# Reading the interface between a minibinder and a bacterial DUF306 protein

The surface that the binder covered had a helical stretch at its centre, where valine and methionine side chains lay among polar ones. Beside it ran a loop containing a histidine and prolines, and a short piece of strand completed the site. This surface belonged to our target, a bacterial DUF306 domain-containing protein. Every structure and outcome here came from computation, and none was measured.

The target sequence: MGRGTGDPPINEAWHVVYLAGHPLPRLPNGRVPALRLDGESVRVSGFTGCNRLGGSYLLAGDSLEFIGLTTTRMACSQPGASVEMVLMQNLESVSHWRRKGKELELLDAKGALLVRLAPAEEEKPSS

The starting minibinder, 63 residues long: QYEYDYELVKYEFVNKGGEKRVLATFYDKKEKKERRFLMPAVKNPSVEYMKAYAELEAYYEIN

This is the structural model for those sequences.
Amino acid sequence: MGRGTGDPPINEAWHVVYLAGHPLPRLPNGRVPALRLDGESVRVSGFTGCNRLGGSYLLAGDSLEFIGLTTTRMACSQPGASVEMVLMQNLESVSHWRRKGKELELLDAKGALLVRLAPAEEEKPSS
Amino acid sequence: QYEYDYELVKYEFVNKGGEKRVLATFYDKKEKKERRFLMPAVKNPSVEYMKAYAELEAYYEIN
Repeated sequence: MGRGTGDPPINEAWHVVYLAGHPLPRLPNGRVPALRLDGESVRVSGFTGCNRLGGSYLLAGDSLEFIGLTTTRMACSQPGASVEMVLMQNLESVSHWRRKGKELELLDAKGALLVRLAPAEEEKPSS
Repeated sequence: QYEYDYELVKYEFVNKGGEKRVLATFYDKKEKKERRFLMPAVKNPSVEYMKAYAELEAYYEIN
């Protein structure tokens, strides 16, 4: 359990809600970029806005680093292509994490906000 | 729509409030003016990254 930061952000489903200095609206297809850090395998997985992403992570206290990030290589339309580019580049620079309320913030080595994530809610039941 | 026609003019690393940032200047060929964008200095900033960031920021300002 991280002091001042809350529980580590593992085994939780996250949706990206802030990127490129702005709240991130849903993509045209209704999908939301997402991350999950698996505590057993020490793998990160998710959705970039266009492709599936995967890799490993190191987590120690409030430090967090993603390693070996890759994506599938489907052709991307905009804005999904740009969201993917920015998200992947920002994840490569993540150095710390902190919780802020229910949200998760991912920061670079100097404390600059790169990505903010919110808990992924259960999908609404099919009617 | 996602309709941007930006050409990178220059960029520089700046220190903003103790944080290292990139200040990228683009020529907006559609609007025929320069625009500047302040963005995080990721490990390997490329022209593609800076352009994608600038376009997303502009997109979100309107939408």

The binder's helix did much of the touching. Its Y49, A52 and L56 lay along the target's helical stretch, Y59 met target P79, and Y53, E57 and Y60 reached the target loop from A20 to P25. Off to one side, binder P40, V42 and K43 covered target L114 and the region from Q89 to S93.

A script chose the mutations, all of them in the binder. Each trial was compared with the parent sequence, meaning the best design up to that point.

## 1. A52G+E55D

With A52G+E55D, the modelled interaction got much weaker. Binder A52 had rested against target S82 and M85, while E55 only grazed Q78 and S82. The variant could not be placed reliably on the target. Glycine removes alanine's methyl group, and both new residues favor helices less than the old ones, so a looser binder helix was a plausible cause. We kept the parent sequence.

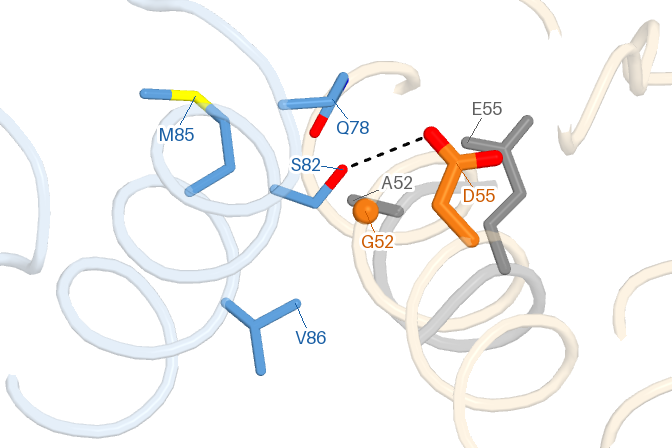
A52G+E55D near target Q78, S82, M85 and V86, with old side chains in gray, new ones in orange and target residues in blue. Dashes in these pictures mark polar contacts in a single prediction; a bond that most other predictions lack is treated as absent in the text.

## 2. Y53E+E61L

Y53E+E61L underperformed badly in silico and was dropped. Binder Y53 had bridged target A20 and V86 and hydrogen-bonded to the backbone of G21, whereas E61 had no lasting contact. No trustworthy binding mode emerged for the variant. Putting a charge where a ring had covered nonpolar groups was the likelier problem, though the pair could not be separated.

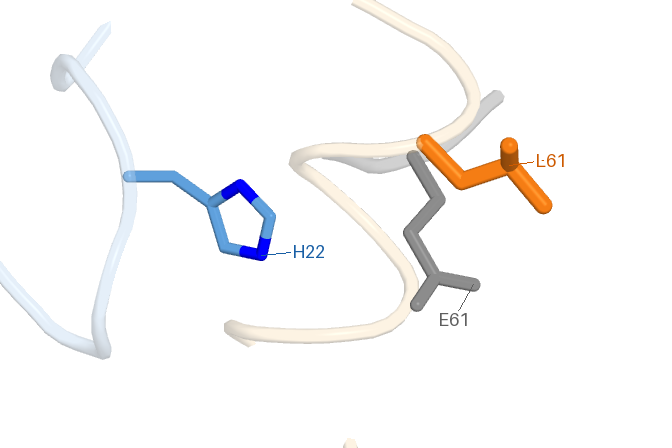
E61L near target H22, with the variant laid onto the earlier design's pose.

## 3. N44E+E57L

The pair N44E+E57L was predicted to be harmful, so the parent sequence stayed. Binder N44 had brushed target Q89, and E57 had leaned on H22. The variant's position was too uncertain to read new contacts. Leucine cannot offer a histidine the polar partnership that glutamate can, but the added charge at position 44 might also have mattered.

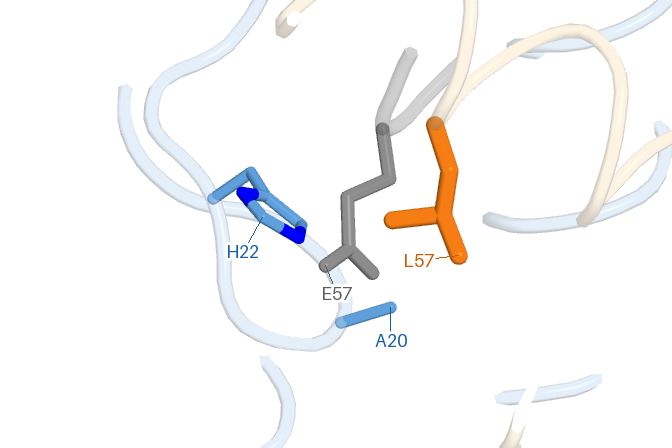
E57L beside target A20 and H22.

## 4. Y60F+I62L

Y60F+I62L outperformed the parent sequence in silico and replaced it. Binder Y60 had lain against target H22, L24 and P25. F60 kept those neighbours and added A20, while binder E57 gained a hydrogen bond to H22. Removing the hydroxyl may have let the ring settle better into this largely nonpolar loop. Position 62 had no persistent target contact before or after, but an indirect contribution from I62L remained possible.

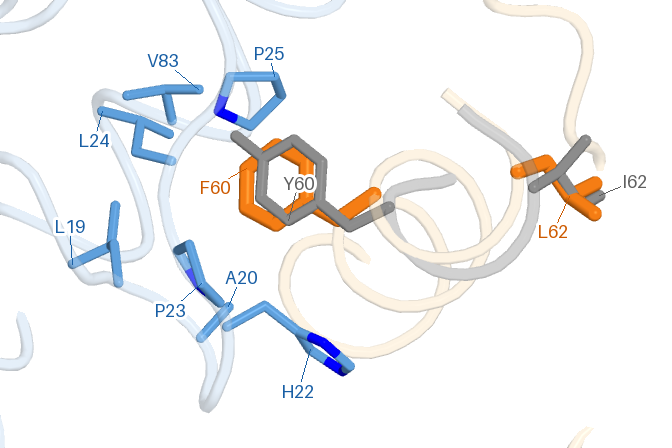
Y60F+I62L with the target loop, including A20, H22, L24 and P25.

## 5. Y59R

Y59R made the modelled interaction much weaker and was not kept. Binder Y59 had rested on target P79, and with arginine there the complex could no longer be modelled with confidence. An aromatic face fits well against a proline ring, and a flexible, charged chain probably made a poor substitute. Because this mutation came alone, the loss could be pinned on position 59.

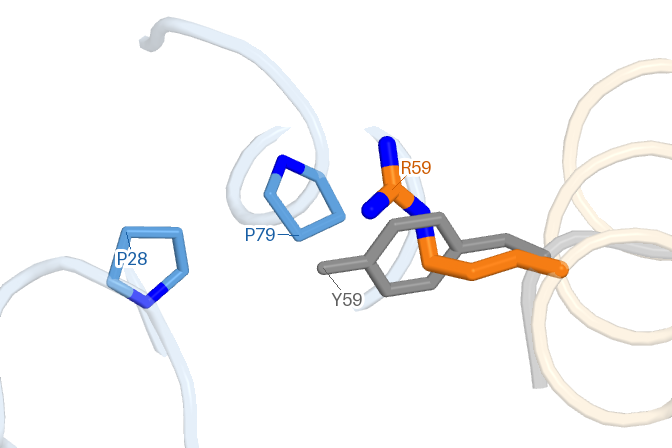
Y59R near target P28 and P79.

## 6. Y53G+E57D

In silico, Y53G+E57D fell far below the parent sequence, which we retained. Binder Y53 had engaged target A20, G21 and V86, and E57 had been hydrogen-bonded to H22. The variant found no dependable placement. Glycine removed the whole ring and aspartate shortened the reach toward the histidine, and either could also have unsettled the helix.

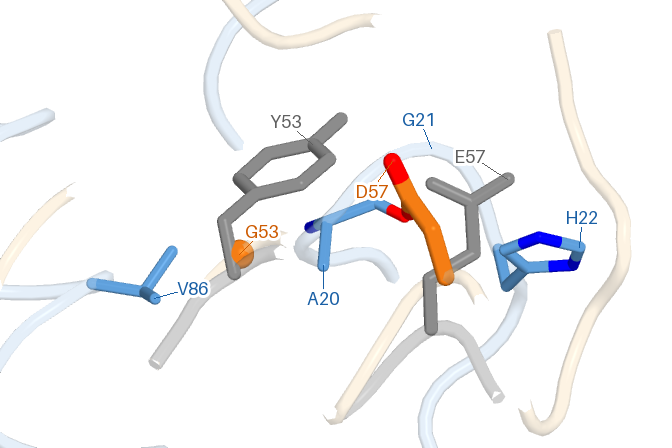
Y53G+E57D near target A20, G21, H22 and V86, with the variant superimposed on the earlier design's pose.

## 7. P40S+E48Q

P40S+E48Q was predicted to be very harmful and was set aside. Binder P40 had made a nonpolar contact with target L114, while E48 scarcely reached M85. How the variant would sit was unresolved. Serine gives up both proline's greasy ring and its backbone stiffness, which could explain the loss, although E48Q could not be cleared.

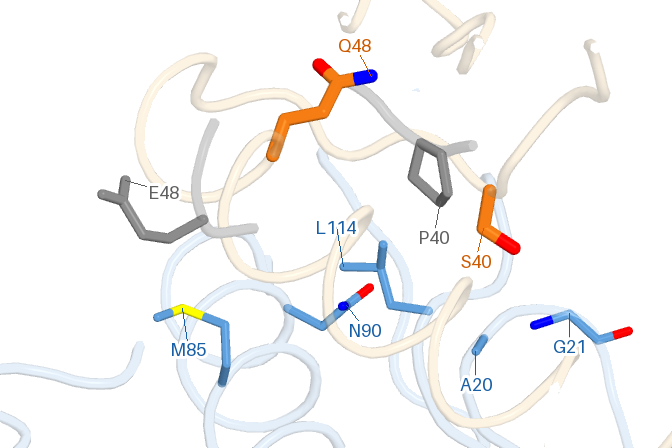
P40S+E48Q near target M85 and L114, with the variant shown in the earlier design's pose.

## 8. V42E

After V42E, the modelled interaction became far weaker, and the parent sequence stood. Binder V42 had nestled against target Q89, N90 and S93, but glutamate left the binding mode in doubt. Polar neighbours do not necessarily welcome a charge. Here, a carboxylate may have lost contact with water without finding a good partner in return.

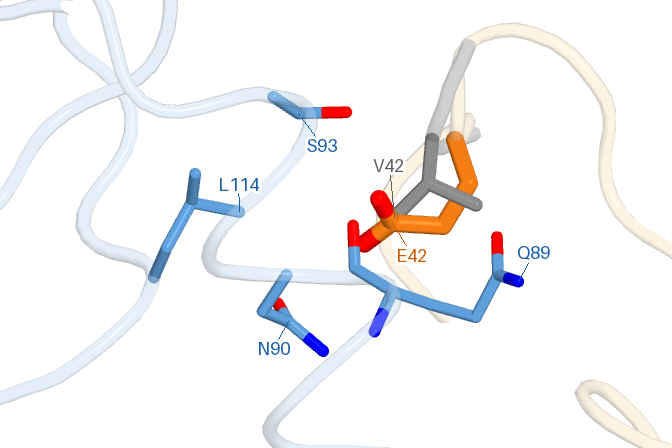
V42E among target Q89, N90, S93 and L114, with the variant overlaid on the earlier design's pose.

## 9. E3D+V42I

E3D+V42I was predicted to be helpful and gave us a new parent sequence. Binder position 3 stayed clear of the target. Where V42 had touched target Q89, N90 and S93, I42 consistently touched only S93. Binder E48 gained contact with target M85, but the hydrogen bonds from the K43 backbone to target S93 and from E57 to target H22 disappeared. Isoleucine preserved valine's branched, nonpolar character, yet the contacts did not explain the gain or show which mutation supplied it.

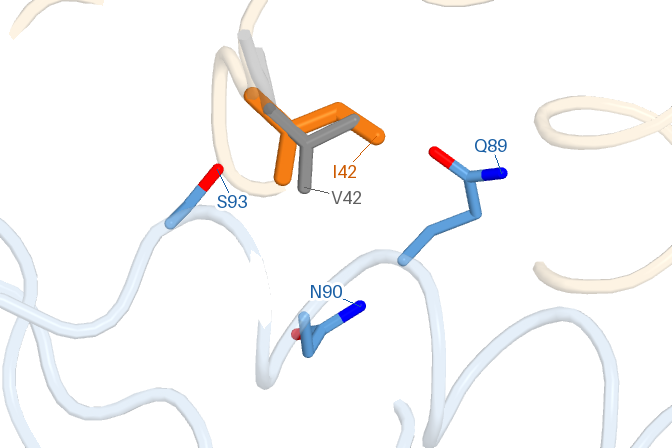
V42I beside target Q89, N90 and S93.

## 10. E19D+Y53R

The combination E19D+Y53R underperformed by a wide margin in silico and was discarded. Binder E19 had touched target A112, and Y53 had spanned A20, G21 and V86. The variant had no convincing docked arrangement. Arginine can donate hydrogen bonds, but it probably covered the nonpolar patch less well than tyrosine. The shorter side chain at position 19 may have added to the loss.

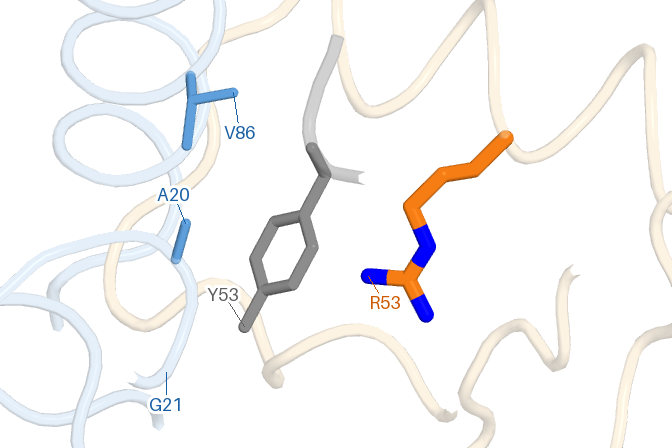
Y53R near target A20, G21 and V86, with the variant placed in the earlier design's pose.

## 11. Y49W

Y49W strengthened the modelled interaction and was carried forward. In the parent sequence, binder Y49 had contacted target V86 and Q89 and hydrogen-bonded to N90. W49 gave up that bond, kept the other contacts and extended onto M85. Meanwhile, binder A52 lost touch with M85, and the K43 backbone regained its hydrogen bond to target S93. The broader ring apparently covered the methionine and valine well enough to outweigh the lost polar contact.

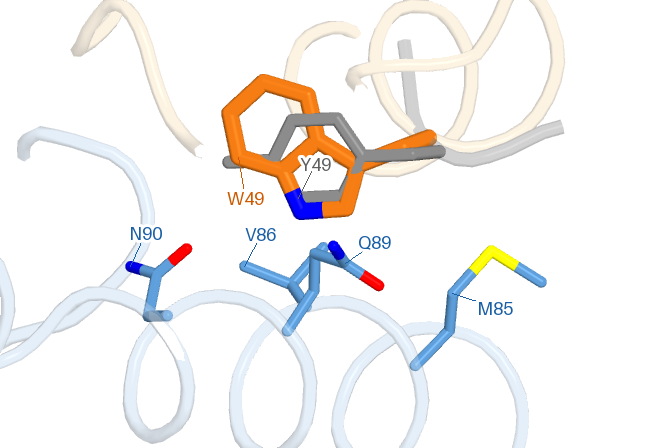
Y49W against target M85, V86, Q89 and N90.

## 12. W49Y+Y53L

W49Y+Y53L was predicted to be strongly harmful, so W49 and Y53 stayed. Back as tyrosine, binder position 49 recovered the hydrogen bond to target N90 and let go of M85. L53 still touched target A20 and V86 but could not bond to the G21 backbone. Binder P40 also lost target L114, and F60 lost A20. Undoing the previous gain presumably cost something, and the rest suggested that nonpolar contact alone was not enough at position 53.

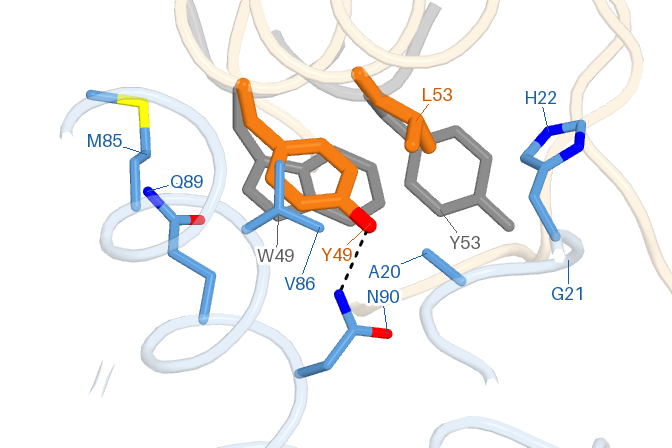
W49Y+Y53L near target A20, G21, M85, V86, Q89 and N90.

## 13. I42Y

I42Y underperformed severely in silico and was not adopted. Binder I42 had by now been touching both target Q89 and S93. Tyrosine kept these contacts and added a hydrogen bond to N90, but the neighbouring binder K43 lost its backbone bond to S93. The bulky ring may have displaced the binder loop. That bond had also vanished in trial 9 without a net penalty, however, so its loss was at most a partial explanation.

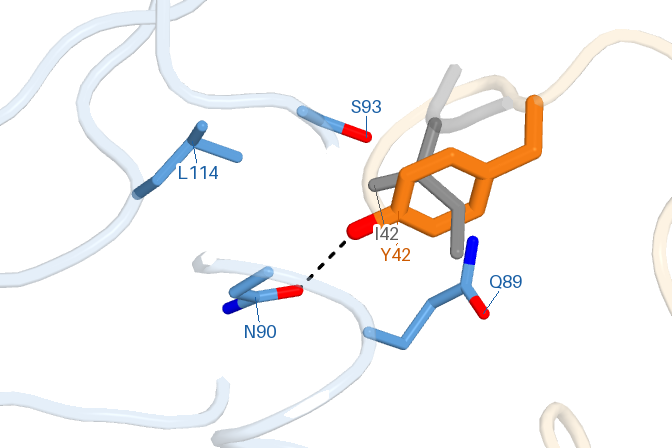
I42Y among target Q89, N90, S93 and L114.

## 14. K43D+A52E

The modelled interaction weakened sharply with K43D+A52E, leaving the parent sequence in place. Binder K43 had hydrogen-bonded through its backbone to target Q89 and S93, and A52 had sat close against S82. The variant could not be positioned with any certainty. Glutamate may have been too large for alanine's space, while the charge reversal at position 43 could have disturbed the loop.

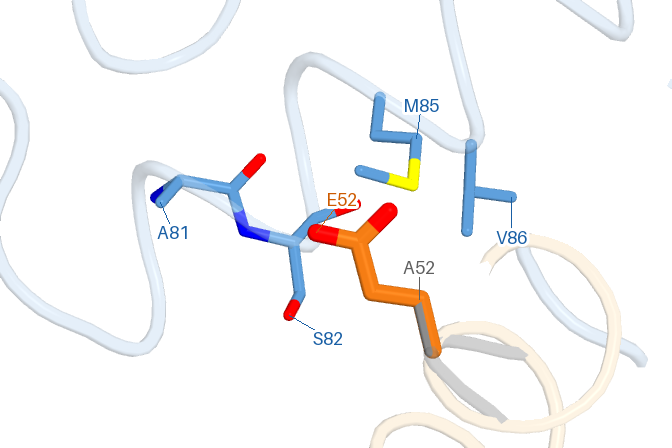
A52E near target A81, S82, M85 and V86, with the variant laid over the earlier design's pose.

## 15. E55S+E57W

For E55S+E57W, the prediction was again very harmful, and neither mutation was kept. Binder E55 had no regular target partner, and E57 only skimmed target A20 and H22. The variant's placement was unreliable, and those faint contacts explained little. Tryptophan might have crowded the target loop, or serine might have weakened the binder helix.

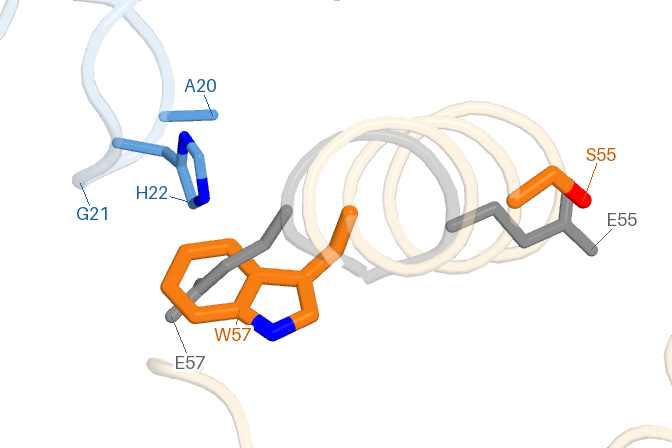
E55S+E57W with target A20, G21 and H22.

## 16. D5N+E55S

D5N+E55S heavily underperformed the parent sequence in silico and was rejected. Neither binder residue had held a contact with the target, yet the variant yielded no credible complex. The contacts offered no explanation. Both mutations removed a negative charge, so an effect on the binder's own fold or electrostatics was conceivable.

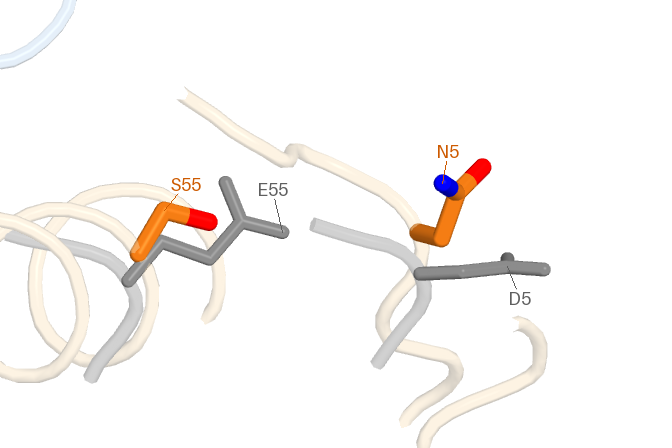
D5N+E55S on the binder, with no target residue close enough to be drawn.

## 17. F26L

F26L weakened the modelled interaction, and we stayed with the parent sequence. This position, on a binder strand, made no sustained target contact as either residue. Elsewhere, binder S46 gained a hydrogen bond to target Q89 and A52 regained M85, so the contacts did not account for the decline. The smaller side chain may have altered packing within the binder.

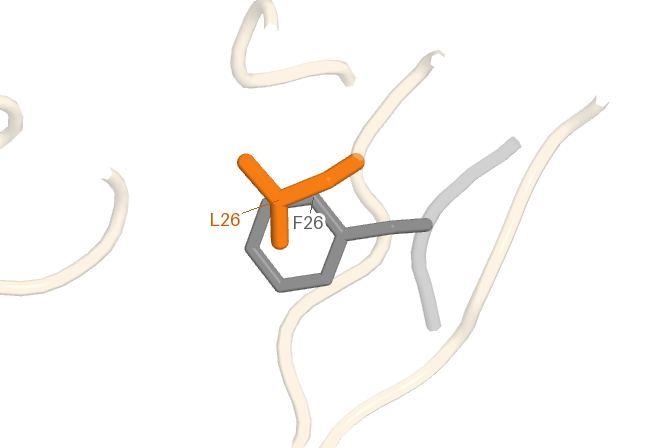
F26L on the binder, with no target residue near enough to be shown.

## What this target wants from a binder

The best design came from trial 11 and carried E3D+V42I+Y49W+Y60F+I62L. It far outperformed the starting design in silico, and its interface was predicted with confidence.

Its sequence: QYDYDYELVKYEFVNKGGEKRVLATFYDKKEKKERRFLMPAIKNPSVEWMKAYAELEAYFELN

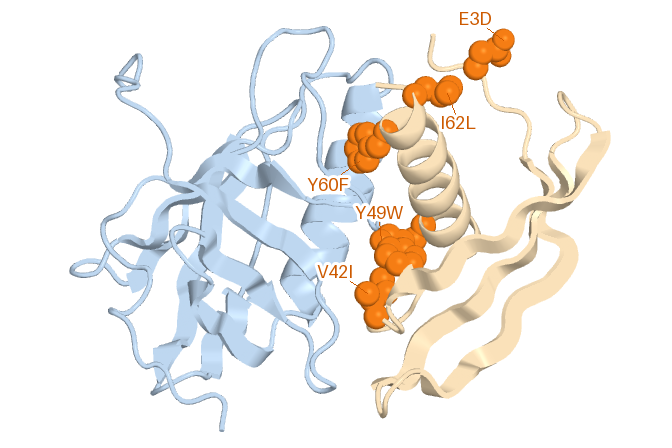
The whole final complex, with the target in pale blue, the binder in pale orange and the side chains that differ from the start as orange spheres.

The predictions favored a binder helix rich in aromatic rings. Single mutations supported tryptophan at position 49, over target M85, V86 and Q89, and tyrosine over arginine at position 59, against P79. Paired mutations pointed, less firmly, to phenylalanine at position 60 for the target loop, and to tyrosine at position 53, where it both covered A20 and V86 and bonded to the G21 backbone. Between the rings, a small A52 sat against target S82, and L56, never varied, covered S82, V83 and V86.

Beyond the helix, the predictions favored a compact, branched, nonpolar side chain at binder position 42, flanked by P40 on target L114 and the K43 backbone bonding to Q89 and S93. Binder Y2 also held target Q78, P79 and S82, though its importance went untested.

The predictions disfavored variants that put charges at binder positions 42, 52, 53 or 59, glycine in the helix, or a bulky ring at position 42. A hydrogen bond to target N90 did not make up for other losses in the models. Positions with no target contact also called for care, since changing them could still weaken the predicted binding.